Q: The target is the Sigma-70-like protein of Dinghuibacter silviterrae: MDMSIQKTPEHDLSDLLTGIRKGDLFAFKKVVALYQDFVNEACFAVLRNKDQAIEAGSRVFQMLWDNRSDISSRTLIKTYLTMAAYEVCKAQRRGSVPETPAIIPREKRTVRR

The starting nanobody, numbered sequentially, is: QVQLVESGGGLVQAGGSLRLSCAASGFTVETRFIYWYRQAPGKEREWVAAIFVLVDLTRYADSVKGRFTISRDNAKNTVYLQMNSLKPEDTAVYYCNVLRIGFGGSAVDYWGQGTQVTVSA

The predicted pose of the binder on its target:
Amino acid sequence: MDMSIQKTPEHDLSDLLTGIRKGDLFAFKKVVALYQDFVNEACFAVLRNKDQAIEAGSRVFQMLWDNRSDISSRTLIKTYLTMAAYEVCKAQRRGSVPETPAIIPREKRTVRR
Amino acid sequence: QVQLVESGGGLVQAGGSLRLSCAASGFTVETRFIYWYRQAPGKEREWVAAIFVLVDLTRYADSVKGRFTISRDNAKNTVYLQMNSLKPEDTAVYYCNVLRIGFGGSAVDYWGQGTQVTVSA
């Protein structure tokens, strides 16, 4: 039985992102499983080569892990991964090291008043 | 400081096997993504395999999938590339690599000196 059926996707993702920030390897592995196809397709759109896209995708998840202290439950994870994919693919074409995205995309706060 | 040393290369007949080692010092492989690349004469360096060591999350290039297996020994701070069913097209210098994001967001790329693999027909 898949116990995850009992939770909403938003709630599960919030817990996973919080876990990643704290260095929870299980949370990281689940995020990789959820988003690896998304990341690979984003990289393929730039690189047009399957092996290069899979290589780049590994670098994207490495970037997420290495910068996990900047991740929170409010991080827009798909936007972050897309920005990271662009930086990784750009660097890979140039034979250089990728740069971390300059801005960590987050949910906007609702303004009261 | 950070150093990667590849070993285990050599000359082997097509169909044979070799195991490469990537021994690391100056950092712990257990918490890192470690990559294998190769470069044949006159060709650009190409990616072969990757591992995130802590959870054995592995990825392979299509040309080696099913023939090569990446693994690790945390006690020896070493990553391995088991290469089976070797083909002449696998002839190359094999490198291991770790990428670290430095303080202030800069990244530092570390490479070993490589180990030669030659596969004779």

A: All structures and binding effects here are computational predictions, not experimental measurements.

Q: What do the binder substitutions R100K and F103P together do to affinity?

A: They raise predicted affinity, making this variant the current lead. Neither CDR3 position holds a steady target contact before or after. Elsewhere, binder Y35 gains a hydrogen bond to target S58, and binder F33 leaves target F61. The contacts offer no clear explanation.

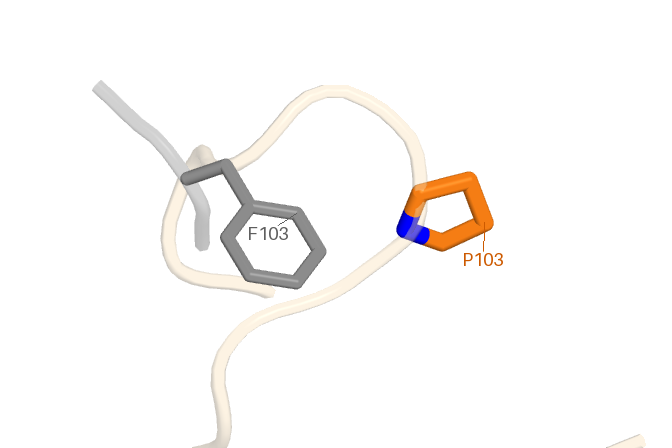
F103P, with the old binder overlaid on the new pose (old side chain gray, new orange); target residues, blue in close-ups, are too distant to appear. In every panel, a dashed line is a polar contact in that particular model; the description keeps to bonds found in a majority of the models.

Q: True or false: compared with the current lead, Y35A changes binding very little.

A: False; predicted binding deteriorates sharply, so tyrosine stays. In CDR1, it rests against target S58 and R59, hydrogen-bonding to the first and to the backbone of the second. With alanine, no reliable pose emerges, suggesting that the ring and hydroxyl help anchor the binder.

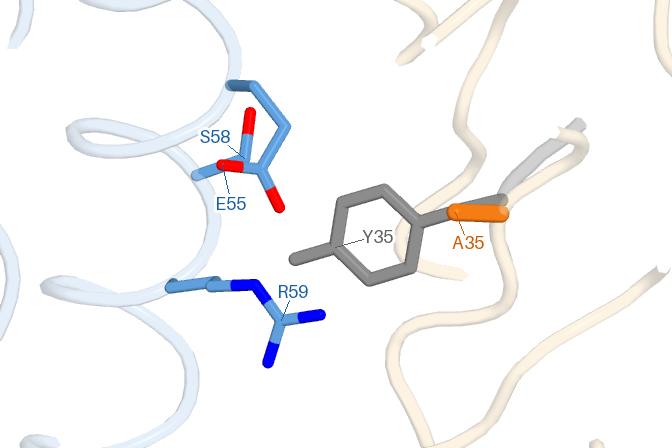
Y35A beside target E55, S58 and R59.

Q: Is V55I neutral as far as binding goes?

A: No, it is predicted to be beneficial, and it joins the current lead. The CDR2 valine touches target K29 and makes a backbone hydrogen bond with it. Isoleucine lacks that bond but reaches target L25 and F28 as well as K29, while binder L57 loses its contact with K29. The extra carbon probably fills this largely nonpolar patch better.

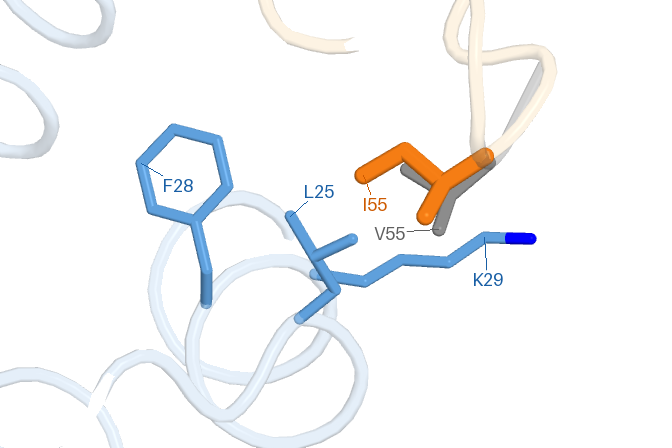
V55I with target L25, F28 and K29.

Q: Is the R32H variant better, worse or the same as the current lead?

A: Worse in predicted binding, so it is dropped. The CDR1 arginine lies against target Q62 and forms a salt bridge with target D66, whereas the shorter, mostly neutral histidine only grazes Q62. This comparison cannot tell whether the cost comes from losing arginine or from accommodating histidine.

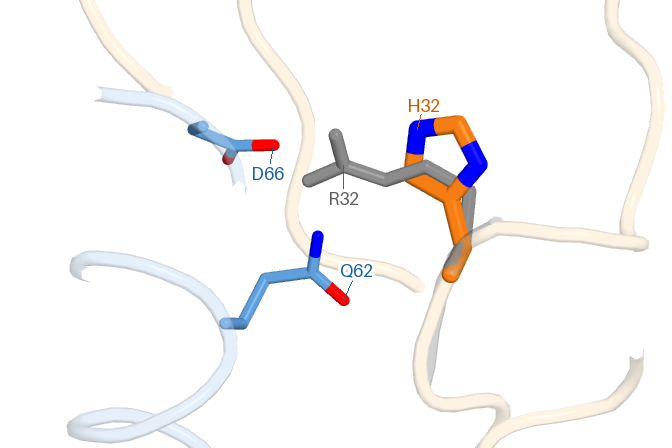
R32H near target Q62 and D66.

Q: True or false: F52M with L54P would favor binding.

A: True, by prediction, and both enter the current lead. In CDR2, phenylalanine contacts target L25, F28 and W65, while methionine meets target S58 instead. Leucine rests on target L25, while proline only brushes L25 and W65.

Binder F33 now reaches target F28 and F61, and binder Y35 hydrogen-bonds to target Q62, although binder T31 and R32 lose contacts. The aromatic packing may be rearranging favorably, but neither substitution can be credited alone.

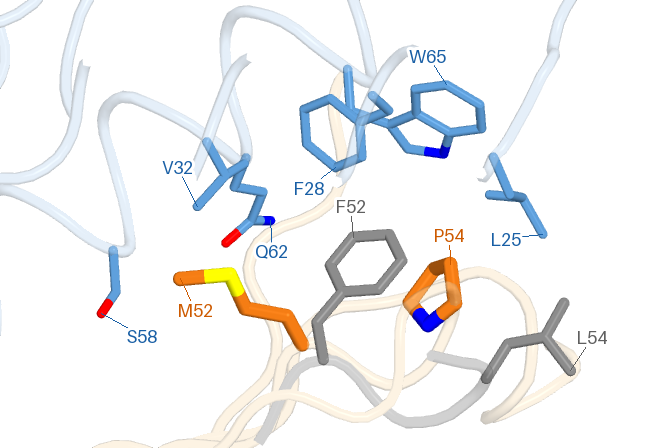
F52M and L54P among target L25, F28, V32, S58, Q62 and W65.

Q: Tell me if Y35S with A107G compromises binding.

A: Yes, modelled binding is badly compromised, and neither is kept. Serine loses tyrosine's packing against target S58 and R59 and its hydrogen bond to target Q62. In CDR3, glycine retains little of alanine's contact with target V97. A new salt bridge from binder D109 to target R59 apparently cannot compensate.

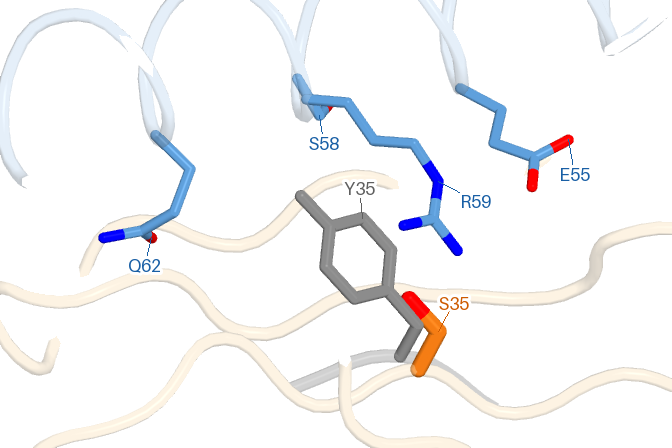
Y35S with target E55, S58, R59 and Q62.

Q: What does Y35L do to affinity?

A: It greatly lowers predicted affinity, so the current lead stands. Leucine only skims target E55 and R59, giving up tyrosine's packing and its bond to target Q62, though the same D109 salt bridge appears. Hydrophobic bulk alone seems inadequate against this polar stretch of helix.

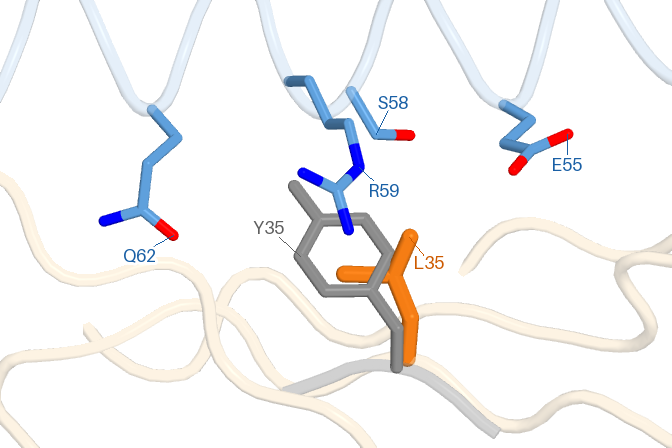
Y35L with target E55, S58, R59 and Q62.

Q: True or false: N97P with I101N changes binding very little.

A: True, as computed, and the pair is not carried forward. Proline removes binder N97's hydrogen bond to target R59, while binder position 101 trades target D66 for M63 and P98. Binder Y35 and M52 gain packing, but other contacts go, including the salt bridge from binder R32. Gains and losses may cancel.

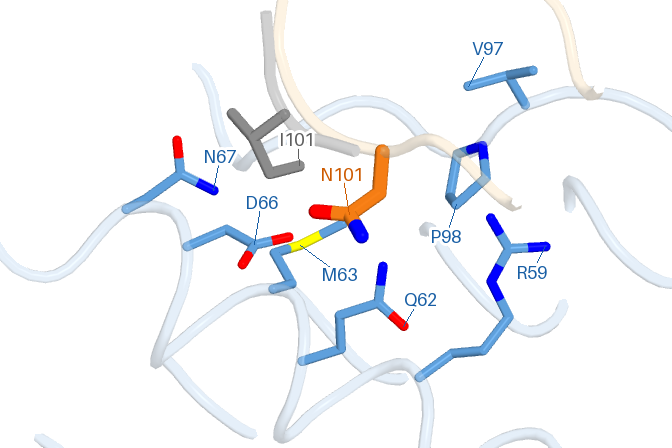
I101N, with the old binder overlaid on the new pose, near target residues including M63, D66 and P98.

Q: Is I55A with L99D a neutral change?

A: No, it is predicted to be highly detrimental and is discarded. Binder I55 covers target L25, F28, K29 and V32. Binder L99 lies against target V97 and P98 and makes a backbone hydrogen bond with target Q62. The variant has no dependable pose; shrinking one nonpolar side chain, charging the other, or both could be responsible.

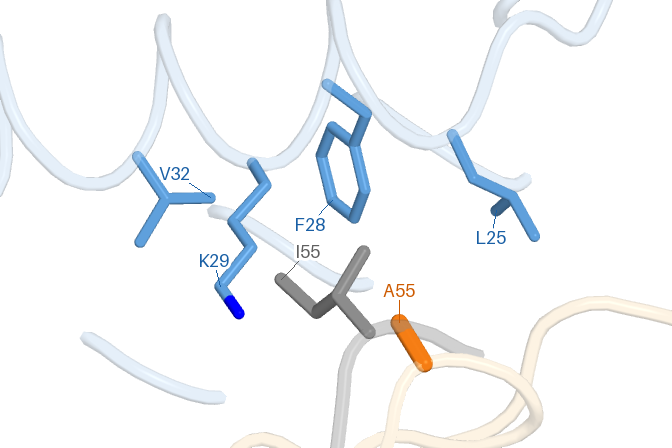
I55A overlaid on the earlier design's pose, with target L25, F28, K29 and V32.

Q: Is R32S better, worse or the same for binding?

A: Better, by prediction, and it becomes part of the current lead. Serine gives up the salt bridge to target D66 and has no lasting contact of its own, so that bridge appears dispensable. Binder F33 gains target W65 and binder M52 gains target F61, while binder Y35, I101 and G105 each lose a contact. A small residue may let its neighbors settle in a way that arginine and histidine do not.

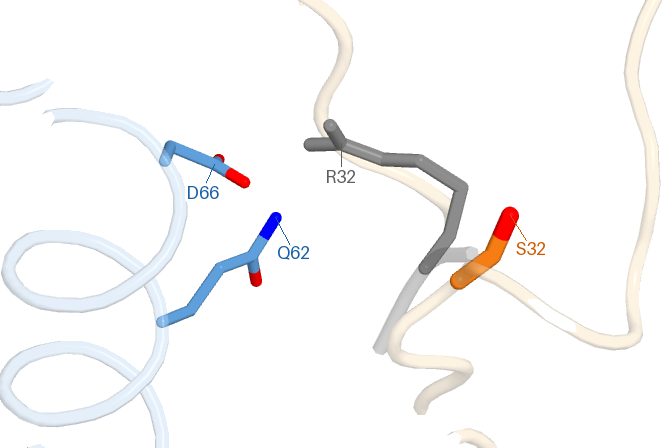
R32S near target Q62 and D66.

Q: True or false: R59F with N97D in the binder would favor binding.

A: False; the pair is expected to disfavor it strongly and is left out. Binder R59 hydrogen-bonds to target Q36 and leans on target I54, while binder N97 hydrogen-bonds to the target's own R59. The variant cannot be placed reliably. Phenylalanine's inability to make the Q36 bond may matter, but N97D could also contribute.

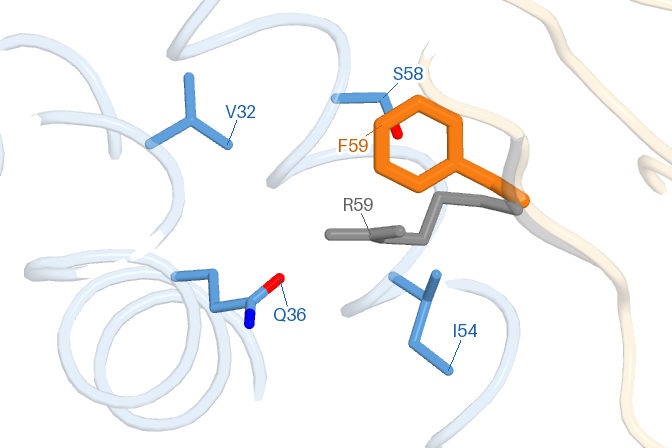
R59F overlaid on the earlier design's pose, with target V32, Q36, I54 and S58.

Q: Tell me if D109N compromises binding.

A: No, predicted binding stays about the same, and the current lead keeps aspartate. That CDR3 residue touches target V97, while asparagine only grazes target R59 and V97. The charge seems to matter little here.

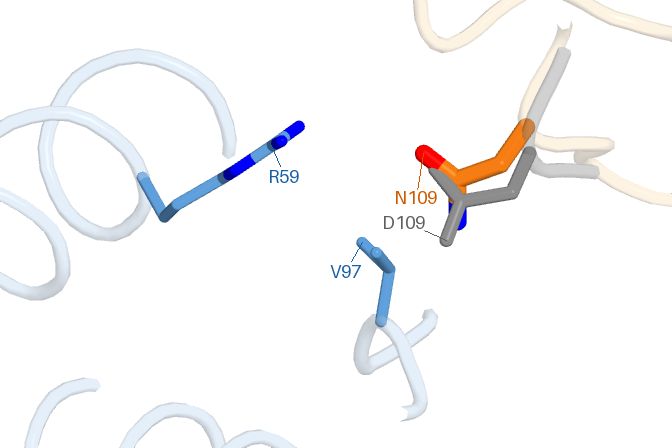
D109N beside target R59 and V97.

Q: What does I55R do to affinity?

A: It lowers computed affinity steeply, so isoleucine stays. Arginine holds none of the contacts with target L25, F28, K29 and V32, and the binder shifts. New contacts form, including a salt bridge from binder D56 to target K29, but binder M52 and L99 lose packing. A long, positive side chain probably suits neither the nonpolar patch nor its lysine.

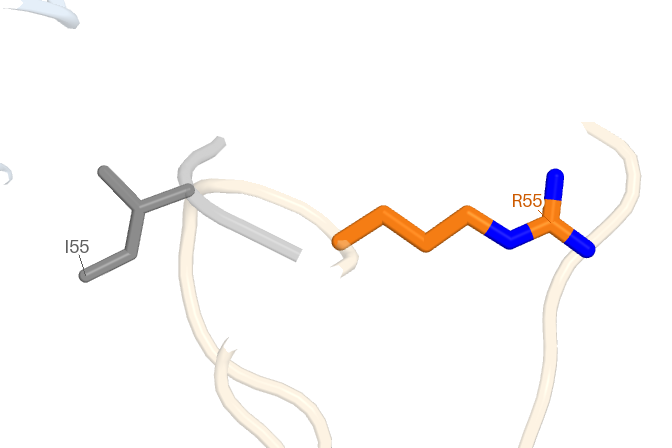
I55R, with the old binder overlaid on the new pose and no target residue near enough to draw.

Q: True or false: F33I with R59E changes binding very little.

A: False; modelled binding deteriorates severely, and both are dropped. Binder F33 sits against target F28, Q62 and W65, and binder R59 engages target Q36 and I54, but the variant yields no trustworthy pose. Removing the ring and reversing the charge are both plausible causes.

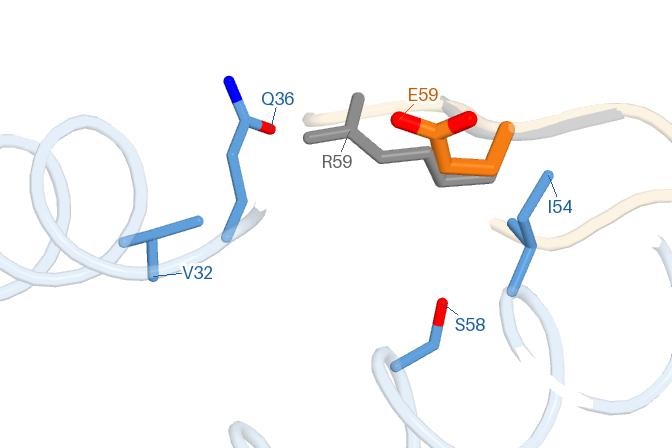
R59E overlaid on the earlier design's pose, with target V32, Q36, I54 and S58.

Q: Is R59K with A107P neutral?

A: Yes, it is predicted to be about neutral, and the current lead is unchanged. Lysine keeps arginine's hydrogen bond to target Q36 and its contact with target I54, suggesting that another long, positive donor can serve. Proline rests on target V97, which alanine only brushes, without evident benefit.

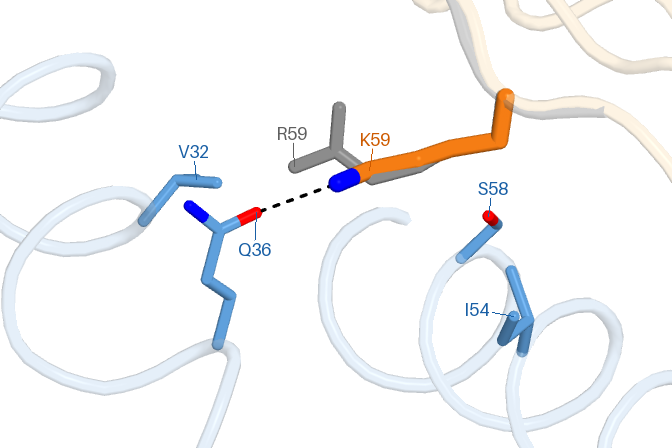
R59K with target V32, Q36, I54 and S58.

Q: Is the variant with F33P and R59L better, worse or the same?

A: Far worse in predicted binding, so it is set aside. Proline keeps phenylalanine's contact with target Q62 but loses F28 and W65. Leucine meets target S58 in place of Q36 and I54. Binder Y35 and L99 also lose their hydrogen bonds with target Q62, despite some new contacts elsewhere. Either substitution could drive the decline.

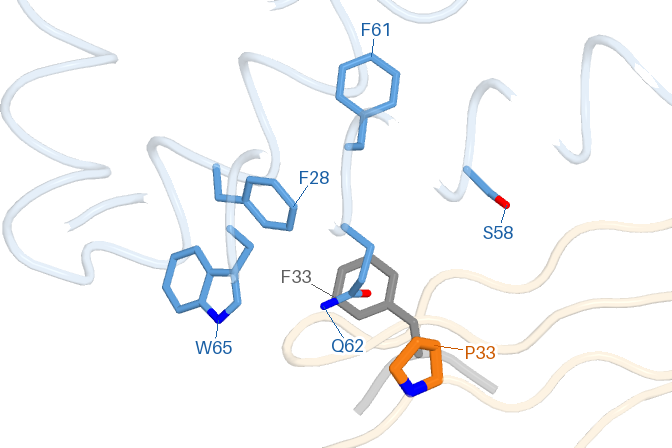
F33P among target F28, S58, F61, Q62 and W65.

Q: True or false: Y35W with M52N would favor binding.

A: False; the pair is predicted to disfavor it heavily and is not adopted. Tryptophan lies against target S58, R59 and Q62 but lacks tyrosine's hydrogen bond to Q62. Asparagine loses methionine's packing against target S58 and F61, and scarcely reaches F28. The missing bond, the lost packing or both may be the cause.

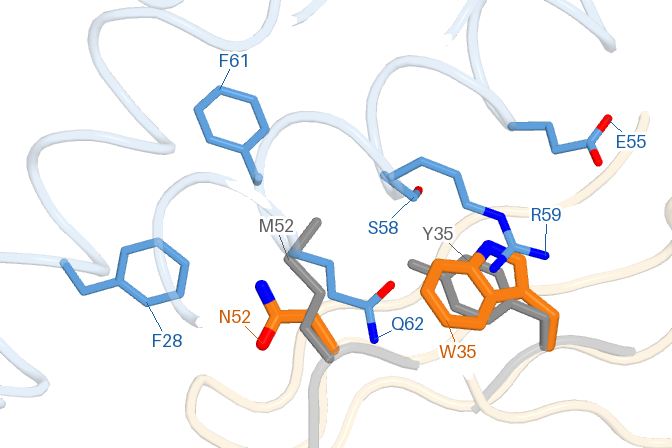
Y35W and M52N with target F28, E55, S58, R59, F61 and Q62.

Q: Which design comes out best overall?

A: The one carrying R32S, F52M, L54P, V55I, R100K and F103P. Its predicted binding is far better than the starting design's, and its interface is modelled with confidence. Its sequence is: QVQLVESGGGLVQAGGSLRLSCAASGFTVETSFIYWYRQAPGKEREWVAAIMVPIDLTRYADSVKGRFTISRDNAKNTVYLQMNSLKPEDTAVYYCNVLKIGPGGSAVDYWGQGTQVTVSA

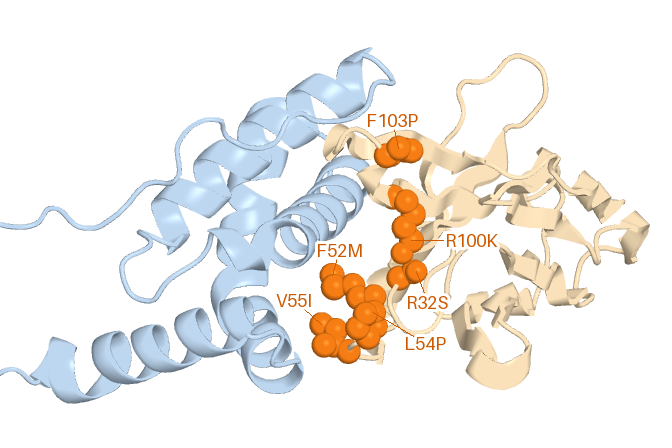
The final complex, with the target pale blue, the binder pale orange and side chains that differ from the start as orange spheres.

Q: What does this target want from a binder?

A: The predictions favor nonpolar packing across the helical surface around target L25, F28, V32, F61 and W65, supplied by binder I55, aromatic F33 and flexible M52. Beside it, they favor tyrosine at binder 35, bonding to target Q62, a long, positive donor at binder 59, reaching target Q36, and a small serine at binder 32. The evidence for positions 33, 52 and 59 comes only from paired substitutions, as does that for binder L99, which contacts target Q62 and V97.

Binder framework residues Y37, W47 and D62 extend the modelled interface over target K50, D51, I54, E55 and R59, though no variant tests them. The predictions argue against replacing binder Y35, putting arginine at 55 or histidine at 32, and, less certainly, against removing the ring at 33, the positive donor at 59 or the nonpolar bulk at 52, 55 and 99.